User: The target is a cyclic nucleotide-binding domain protein from Leptospiraceae.

Target sequence: MNFLQLPIWKKIIKKKGTSNPEIIRFLRETSVFGKLKRRTLHEIARLVHVRQYSEGEEIFRQGEAGAGFYMIFDGKVAIRSVRDGVELDLAHLDQHSFFGELSLFSEERRTATAIAQEPSTLLGFFQPDLKEIIETKPKIGIEILLSLTGVVVERLQKTNQLLEKAYYKGRQKNA

Starting binder: MSKPQRDFEAELLRHFDENKDKSEAAAVALAAPLVFEWLSAGMSDDDAEEVVVRAVDKMFKARQ

Predicted structure:
Amino acid sequence: MNFLQLPIWKKIIKKKGTSNPEIIRFLRETSVFGKLKRRTLHEIARLVHVRQYSEGEEIFRQGEAGAGFYMIFDGKVAIRSVRDGVELDLAHLDQHSFFGELSLFSEERRTATAIAQEPSTLLGFFQPDLKEIIETKPKIGIEILLSLTGVVVERLQKTNQLLEKAYYKGRQKNA
Amino acid sequence: MSKPQRDFEAELLRHFDENKDKSEAAAVALAAPLVFEWLSAGMSDDDAEEVVVRAVDKMFKARQ
């Protein structure tokens, strides 16, 4: 019998999969950090906070103060918001996805609740971590900041493209 | 349409109604923060486009 295939050993092996080399390989596969230089990925790997969540556990709740974002190393996360008494199911995210990044730059509260849909390992990256790297290694901090800015710019561009396309399509259809 | 799509469509239609005193172009442009929030939370580009197109079409029909 292979002891590594027992449920408890799989759980132990999964936790060992969060070492710095494995975190760096994970970061290369993310859209946010995948193109960063090796030294910059090493610094991110040093600064991230490895967190474990059980199925149904809330990572953060709507209305809480936000301080940073999470990357999904393993598992699944649902993003949900309550607006005017109606629950909105915003997204279902899995490995290599990230969420909550706007709270790195804003003092606004979380606009949604993030919930683990299965046992999950997340990497947290928070305002103090970003502040530390900008102060101590500013060239690396700039690379990280530019990557985060790129995500925001692309998302804004996509927002504008979707709205413009819908406007002209609707105007033409209803002329 | 799925239940999540109906909820997002309803949210956008409510936004258009709150801005019925503005032109169609202005009402659509003012929806940008809402759609940006959906994409930031992880909604796929395709799902967002489908909802936005449907809601904008209904806005034009409602204003005829």

Model: All the structures and binding outcomes discussed here come from computation, and none has been measured.

User: In the first step, binder Asp7, which rests against target Leu88, becomes asparagine. How does D7N look for binding?

Model: Unremarkable, with predicted binding about unchanged, so it is not kept. Asn7 still touches target Leu88, adds Val86 and hydrogen-bonds to the Glu87 backbone. Binder Ser40 loses its hydrogen bond to target Arg155, perhaps cancelling the gain.

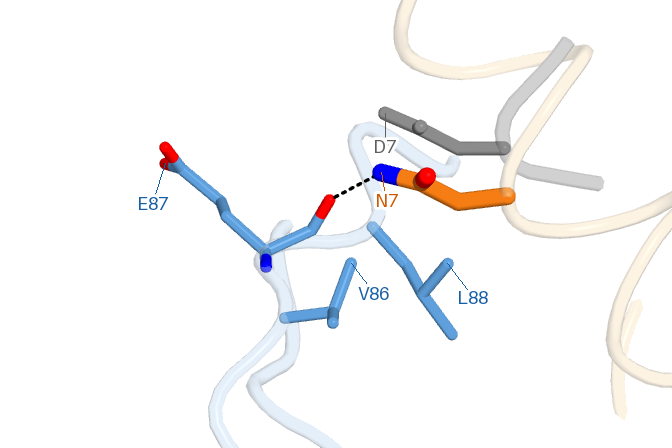
D7N beside target Val86, Glu87 and Leu88, with the old side chain gray, the new one orange and target residues blue. These views use one predicted model apiece and draw its polar contacts as dashes; the description keeps to bonds found in a majority of the models.

User: Binder Val53, in helix 3, touches target Ala166 and Lys169. Predict the consequence of V53Q for target engagement.

Model: Probably no change, so the starting design stays. Gln53 keeps both contacts and hydrogen-bonds to the target's Ala166 backbone, but losing the bond from binder Asp57 to target Asn174 may offset that.

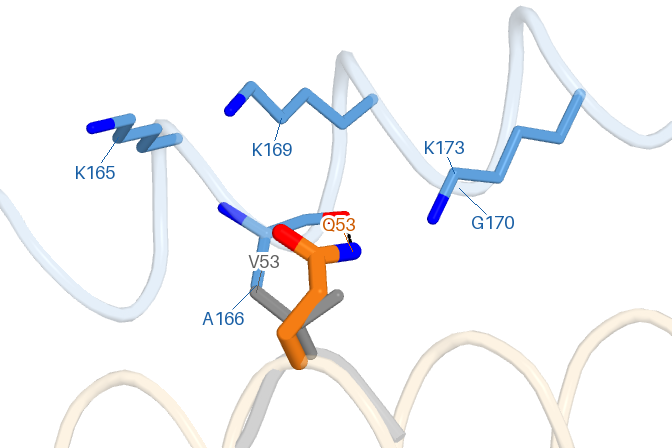
V53Q near target Ala166 and Lys169.

User: Binder Phe8 lies along target Leu88, Asp89 and Leu90, Ala41 meets target Leu90, and Gly42 grazes target Ala91 and Leu93. Suppose F8R, A41W and G42F were present. Would this be a poorer binder?

Model: Yes, a far poorer one in the prediction, so all three are dropped. No reliable bound arrangement emerges. Added bulk against the target's strands or the lost Phe8 ring could be responsible.

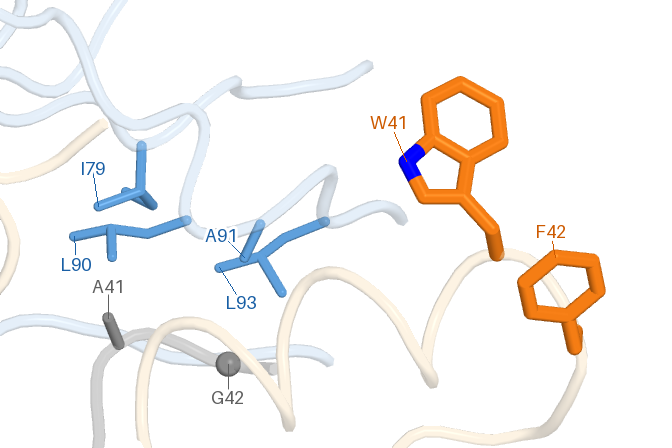
A41W and G42F overlaid on the earlier pose, near target Ile79, Leu90, Ala91 and Leu93.

User: Binder Phe36, in helix 2, sits against target Arg155, Leu156 and Thr159. With F36V, would the binder hold on more firmly?

Model: No, it is predicted to hold far less firmly, and its placement becomes uncertain. Valine is hydrophobic but probably too short to cover this stretch of target helix. Phe36 stays.

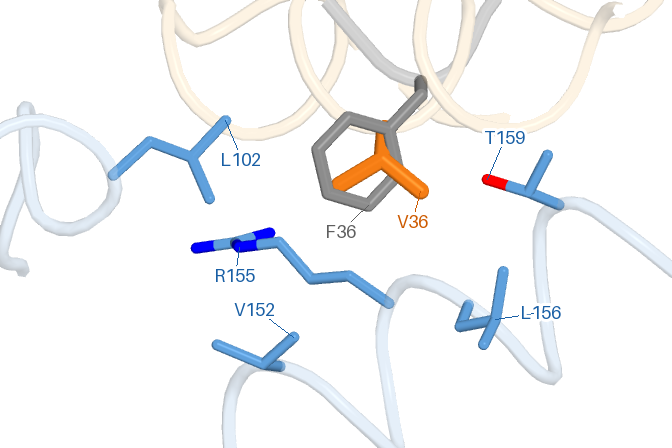
F36V facing target Arg155, Leu156 and Thr159.

User: Binder Val28 touches target Leu163 and Tyr167. How does V28M look?

Model: Poor; predicted binding deteriorates, and valine stays. Met28 has the same partners, but binder Leu39 loses its packing on target Arg155 and Ser40 its hydrogen bond there. The longer side chain may nudge helix 2 out of position.

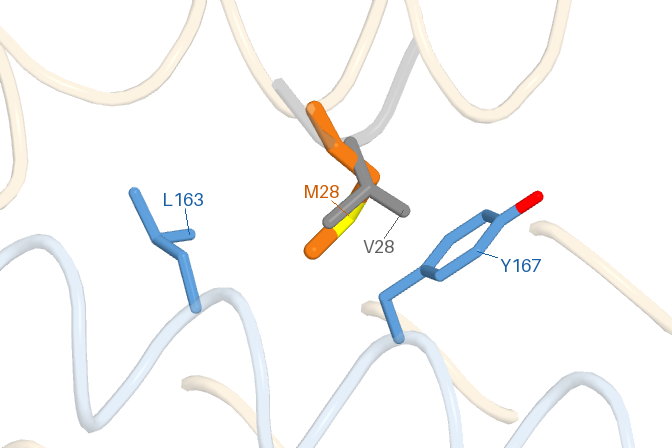
V28M against target Leu163 and Tyr167.

User: Binder Phe36 covers target Arg155, Leu156 and Thr159, Val56 touches target Ala166, and Asp57 pairs with target Lys173 and Asn174. Predict the consequence of F36I, V56A and D57A together.

Model: Probably much weaker engagement, so the set is discarded. The model cannot settle on a complex. Trimming three contacting side chains plausibly removes too much, though their effects cannot be separated.

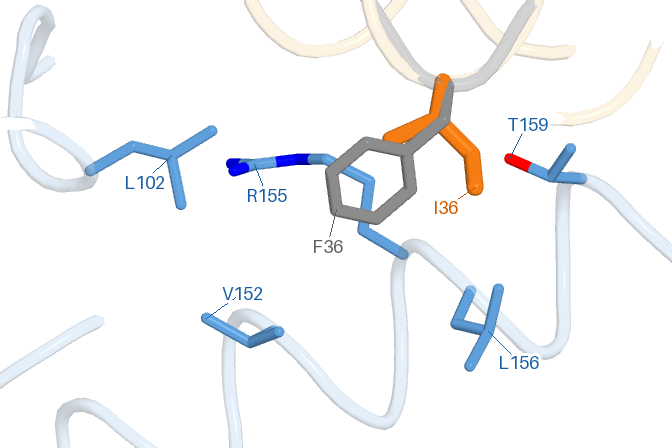
F36I overlaid on the earlier pose, near target Arg155, Leu156 and Thr159.

User: Binder Ala41 touches target Leu90. Suppose A41M were present. Would binding be poorer?

Model: No, it is expected to be about as good as before, and alanine stays. Met41 reaches target Thr111 as well as Leu90, suggesting spare room that there is little benefit in filling.

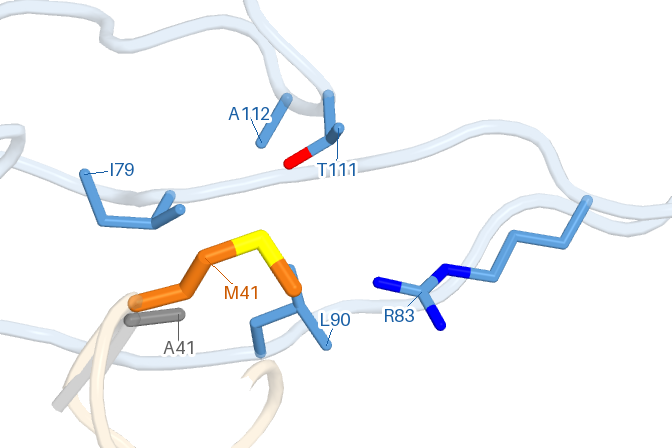
A41M near target Leu90 and Thr111.

User: Binder Val52, in helix 3, contacts target Leu163. Would V52Y give a firmer hold?

Model: No, the computed hold is far weaker, so it is rejected. There is no dependable structure to inspect, but tyrosine may be too large for a space that suits valine.

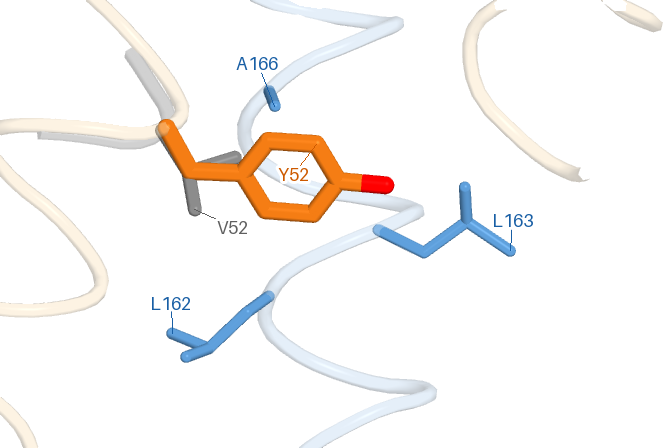
V52Y beside target Leu162, Leu163 and Ala166.

User: Binder Ser40 touches and hydrogen-bonds to target Arg155. How does S40R look?

Model: Very poor; predicted binding falls sharply, and serine stays. The binder has no clear docking position, possibly because a long, positive side chain both crowds and repels target Arg155.

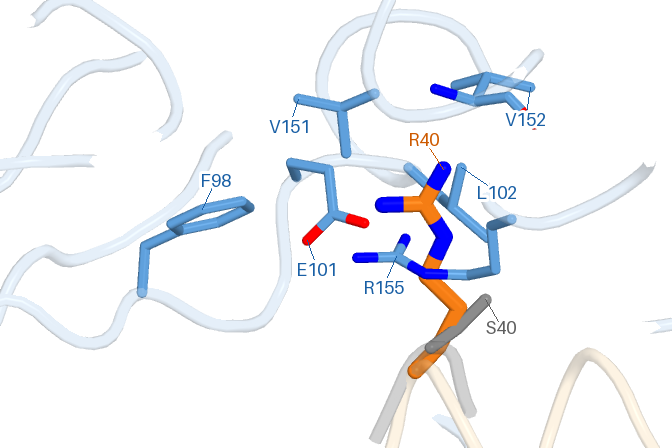
S40R overlaid on the earlier pose, near target Glu101, Leu102 and Arg155.

User: Binder Asp7 meets target Leu88, Val28 meets target Leu163 and Tyr167, and Val56 meets target Ala166. Predict the effect of D7N, V28H and V56I.

Model: Probably much weaker engagement, so none is kept. Asn7 and His28 hydrogen-bond to the target backbone at Glu87 and Leu163 respectively, and Ile56 adds target Tyr167. However, binder Ala25 leaves that tyrosine, and target Arg155 loses the same contacts as with V28M. Extra bulk at binder position 28 is a suspect, though not isolated here.

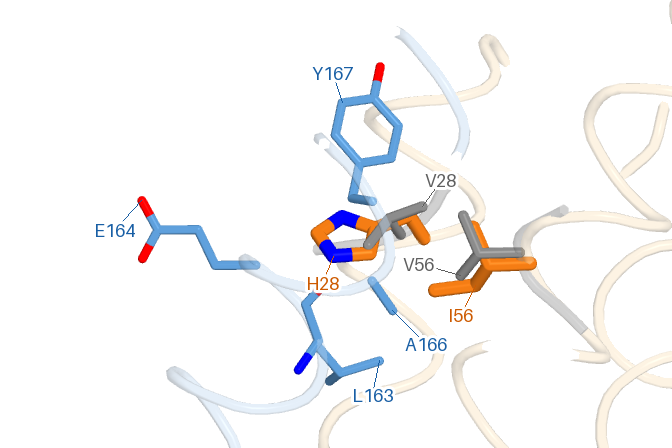
V28H and V56I near target Leu163, Ala166 and Tyr167.

User: Binder Phe8 lies on the target strand around Asp89, Phe36 on the target helix around Leu156, and Phe60 on target Tyr167, Gly170, Arg171 and Asn174. Would F8L, F36N and F60R make a poorer binder?

Model: Yes, a far poorer one by prediction, and the set is dropped. No trustworthy complex results, presumably because three aromatic packing surfaces disappear at once.

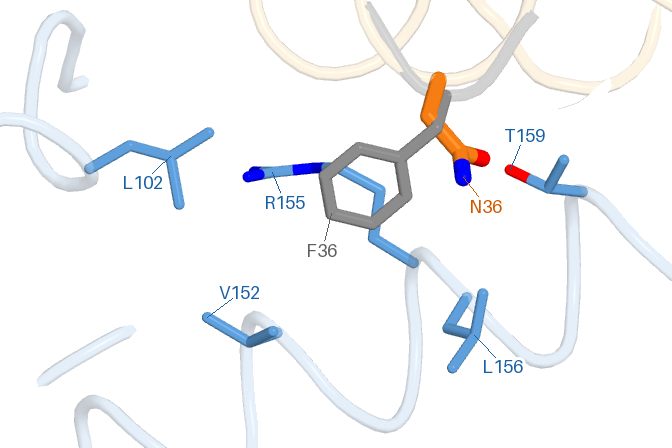
F36N overlaid on the earlier pose, near target Arg155, Leu156 and Thr159.

User: Binder Gln5 has no lasting target contact, Glu24 brushes target Tyr167, and Asp57 forms a salt bridge with target Lys173 and a hydrogen bond with Asn174. Would Q5M, E24P and D57S tighten the hold?

Model: No, the modelled hold loosens, leaving the start as the best design so far. Met5 and Pro24 add no contacts, Ser57 only skims its partners, and binder Asp7 leaves target Leu88. The lost salt bridge is a plausible but unproven cause.

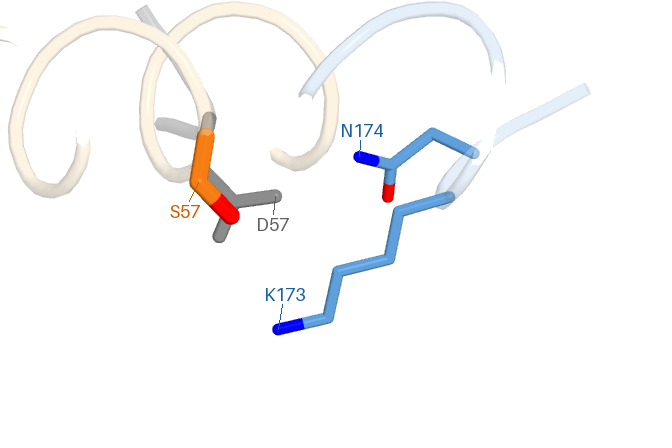
D57S beside target Lys173 and Asn174.

User: Binder Asp7 rests on target Leu88. How does D7Y look?

Model: Promising: predicted binding improves, making this the best design so far. Tyr7 lies against target Arg83 and Leu88 and hydrogen-bonds to Asp84. Its ring and hydroxyl seem to suit this partly greasy, partly charged patch, outweighing the lost salt bridge between binder Glu11 and target Arg83.

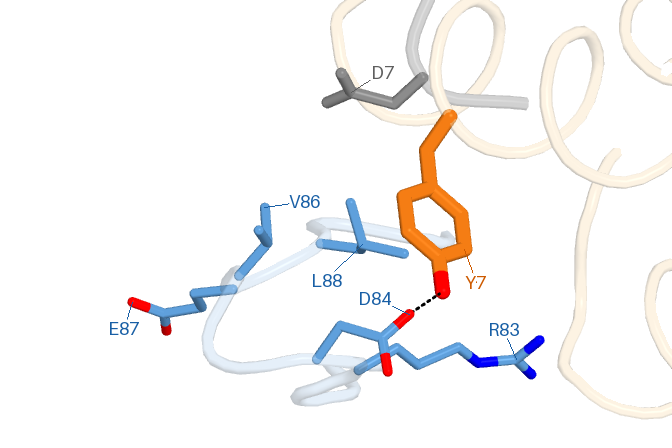
D7Y among target Arg83, Asp84 and Leu88.

User: With Tyr7 in place, binder Val53 still touches target Ala166 and Lys169. Predict the consequence of V53Q now.

Model: Probably no change in engagement, so valine stays. Gln53 again bonds to the target's Ala166 backbone, which may merely replace a hydrogen bond to water.

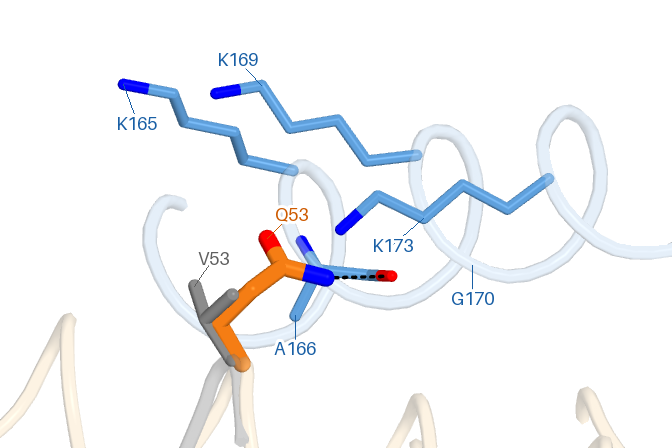
V53Q beside target Lys165, Ala166 and Lys169.

User: Binder Ala25 contacts target Tyr167. Suppose A25R were present. Would binding suffer?

Model: No, it is predicted to be about as good, and the mutation is left out. Arg25 keeps target Tyr167 and hydrogen-bonds to Tyr168, while binder Tyr7 loses target Arg83 and Asp84, possibly an even trade.

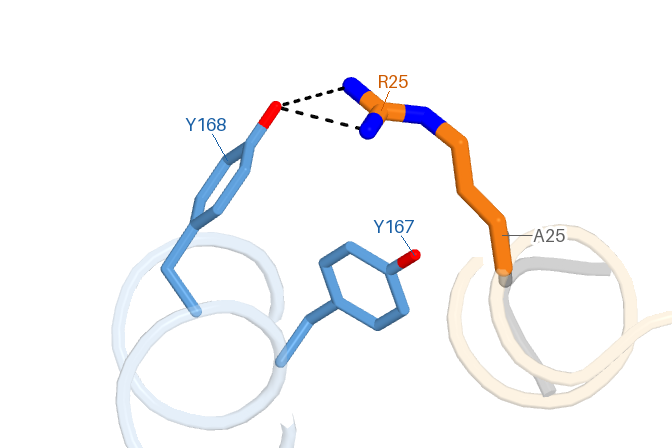
A25R near target Tyr167 and Tyr168.

User: Binder Trp38 makes no consistent contact with the target. Would W38Y give a firmer hold?

Model: No, the expected hold is about as firm as before, so this step is not carried forward. Tyr38 touches target Arg83 and Leu90 and hydrogen-bonds to the arginine. Binder Phe8 loses those same partners, so one ring may simply be replacing another.

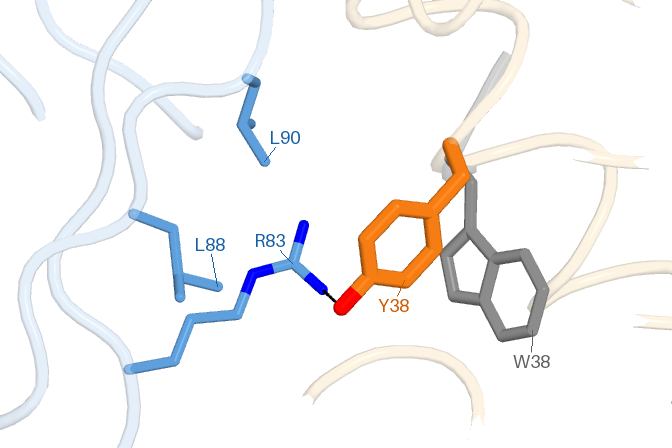
W38Y near target Arg83, Leu88 and Leu90.

User: Binder Phe36 now rests on target Arg155 and Leu156. How does F36I look alone?

Model: Poor; computed binding weakens, and phenylalanine stays. Ile36 touches target Leu156 and Thr159 but not Arg155, which also loses packing from binder Leu39 and Ser40. As with valine, a branched side chain apparently cannot replace the broad ring.

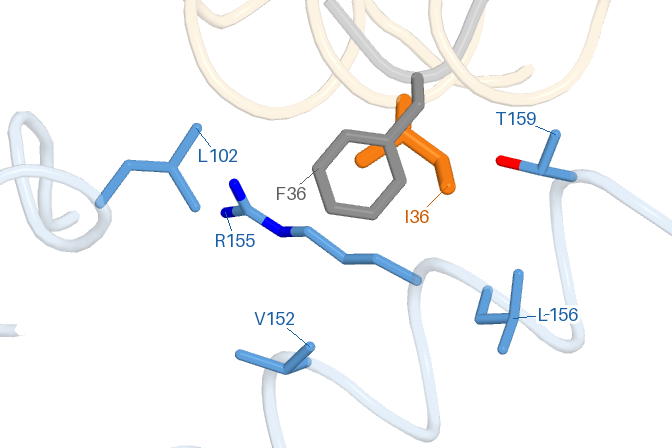
F36I facing target Arg155, Leu156 and Thr159.

User: Binder Phe60, late in helix 3, covers target Tyr167, Gly170, Arg171 and Asn174. Predict the consequence of F60G.

Model: Probably weaker engagement, so it is rejected. Gly60 keeps none of those contacts. The ring likely fills the hollow over target Gly170, and glycine may also loosen the binder's helix.

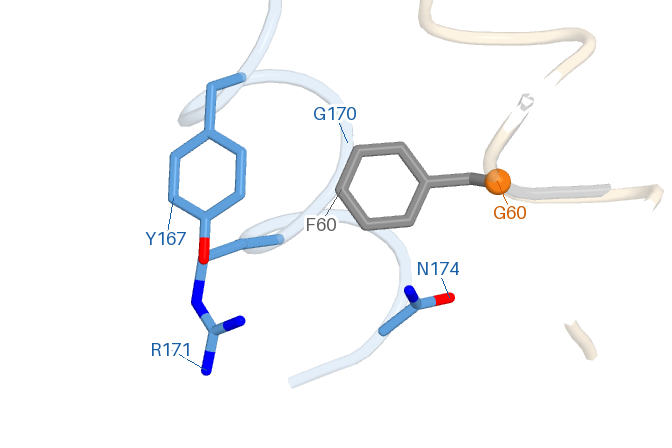
F60G opposite target Tyr167, Gly170, Arg171 and Asn174.

User: Binder Tyr7 engages target Arg83, Asp84 and Leu88, Glu24 grazes target Tyr167, and Trp38 has no regular target partner. Suppose Y7N, E24P and W38Y were present. Would this be a poorer binder?

Model: No, a better one by prediction, and all three are kept. Asn7 touches target Leu88 and hydrogen-bonds to the Asp89 backbone, Tyr38 meets target Leu90, and Pro24 still only grazes target Tyr167. Binder Lys3 gains target Asp89 and Pro4 gains target Leu90 and Ala91, while Phe8 loses target Arg83 and Leu90. Helix 1 may sit better along the target strand. No single mutation earns the credit, since Asn7 and Tyr38 each look neutral in earlier steps and Pro24 is never tried alone.

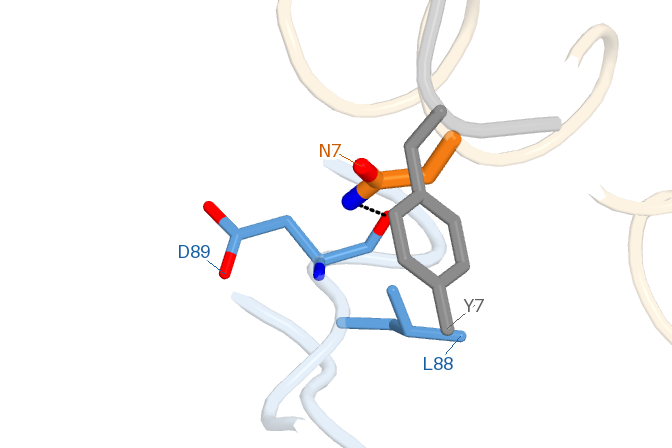
Y7N near target Leu88 and Asp89, with the old binder overlaid on the new pose.

User: Which design is best overall?

Model: The one differing from the start by D7N, E24P and W38Y, which is predicted to bind far better than the starting binder.

Its sequence: MSKPQRNFEAELLRHFDENKDKSPAAAVALAAPLVFEYLSAGMSDDDAEEVVVRAVDKMFKARQ

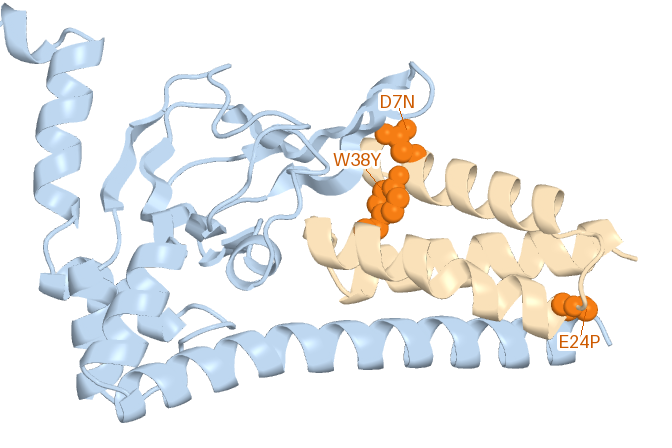
The whole final complex, with the target pale blue, the binder pale orange and side chains that differ from the start as orange spheres.

User: What does this target want from a binder?

Model: Along the target helix from Arg155 to Asn174, the predictions favor aromatic rings at binder positions 36 and 60, compact hydrophobic residues at 28 and 52, and a small hydrogen-bonding residue at 40. Binder Asp57, opposite target Lys173, also seems worth keeping, though it is only changed alongside other residues.

Across target Arg83 to Leu90, they favor a residue at binder position 7 that both packs and hydrogen-bonds: tyrosine or, better, asparagine accompanied by Pro24 and Tyr38. Extra contacts from binder positions 25, 41 and 53 bring no predicted gain. The changes to avoid, by these predictions, are shrinking binder Phe36 or Phe60, enlarging Val28 or Val52, and placing arginine at position 40 against target Arg155.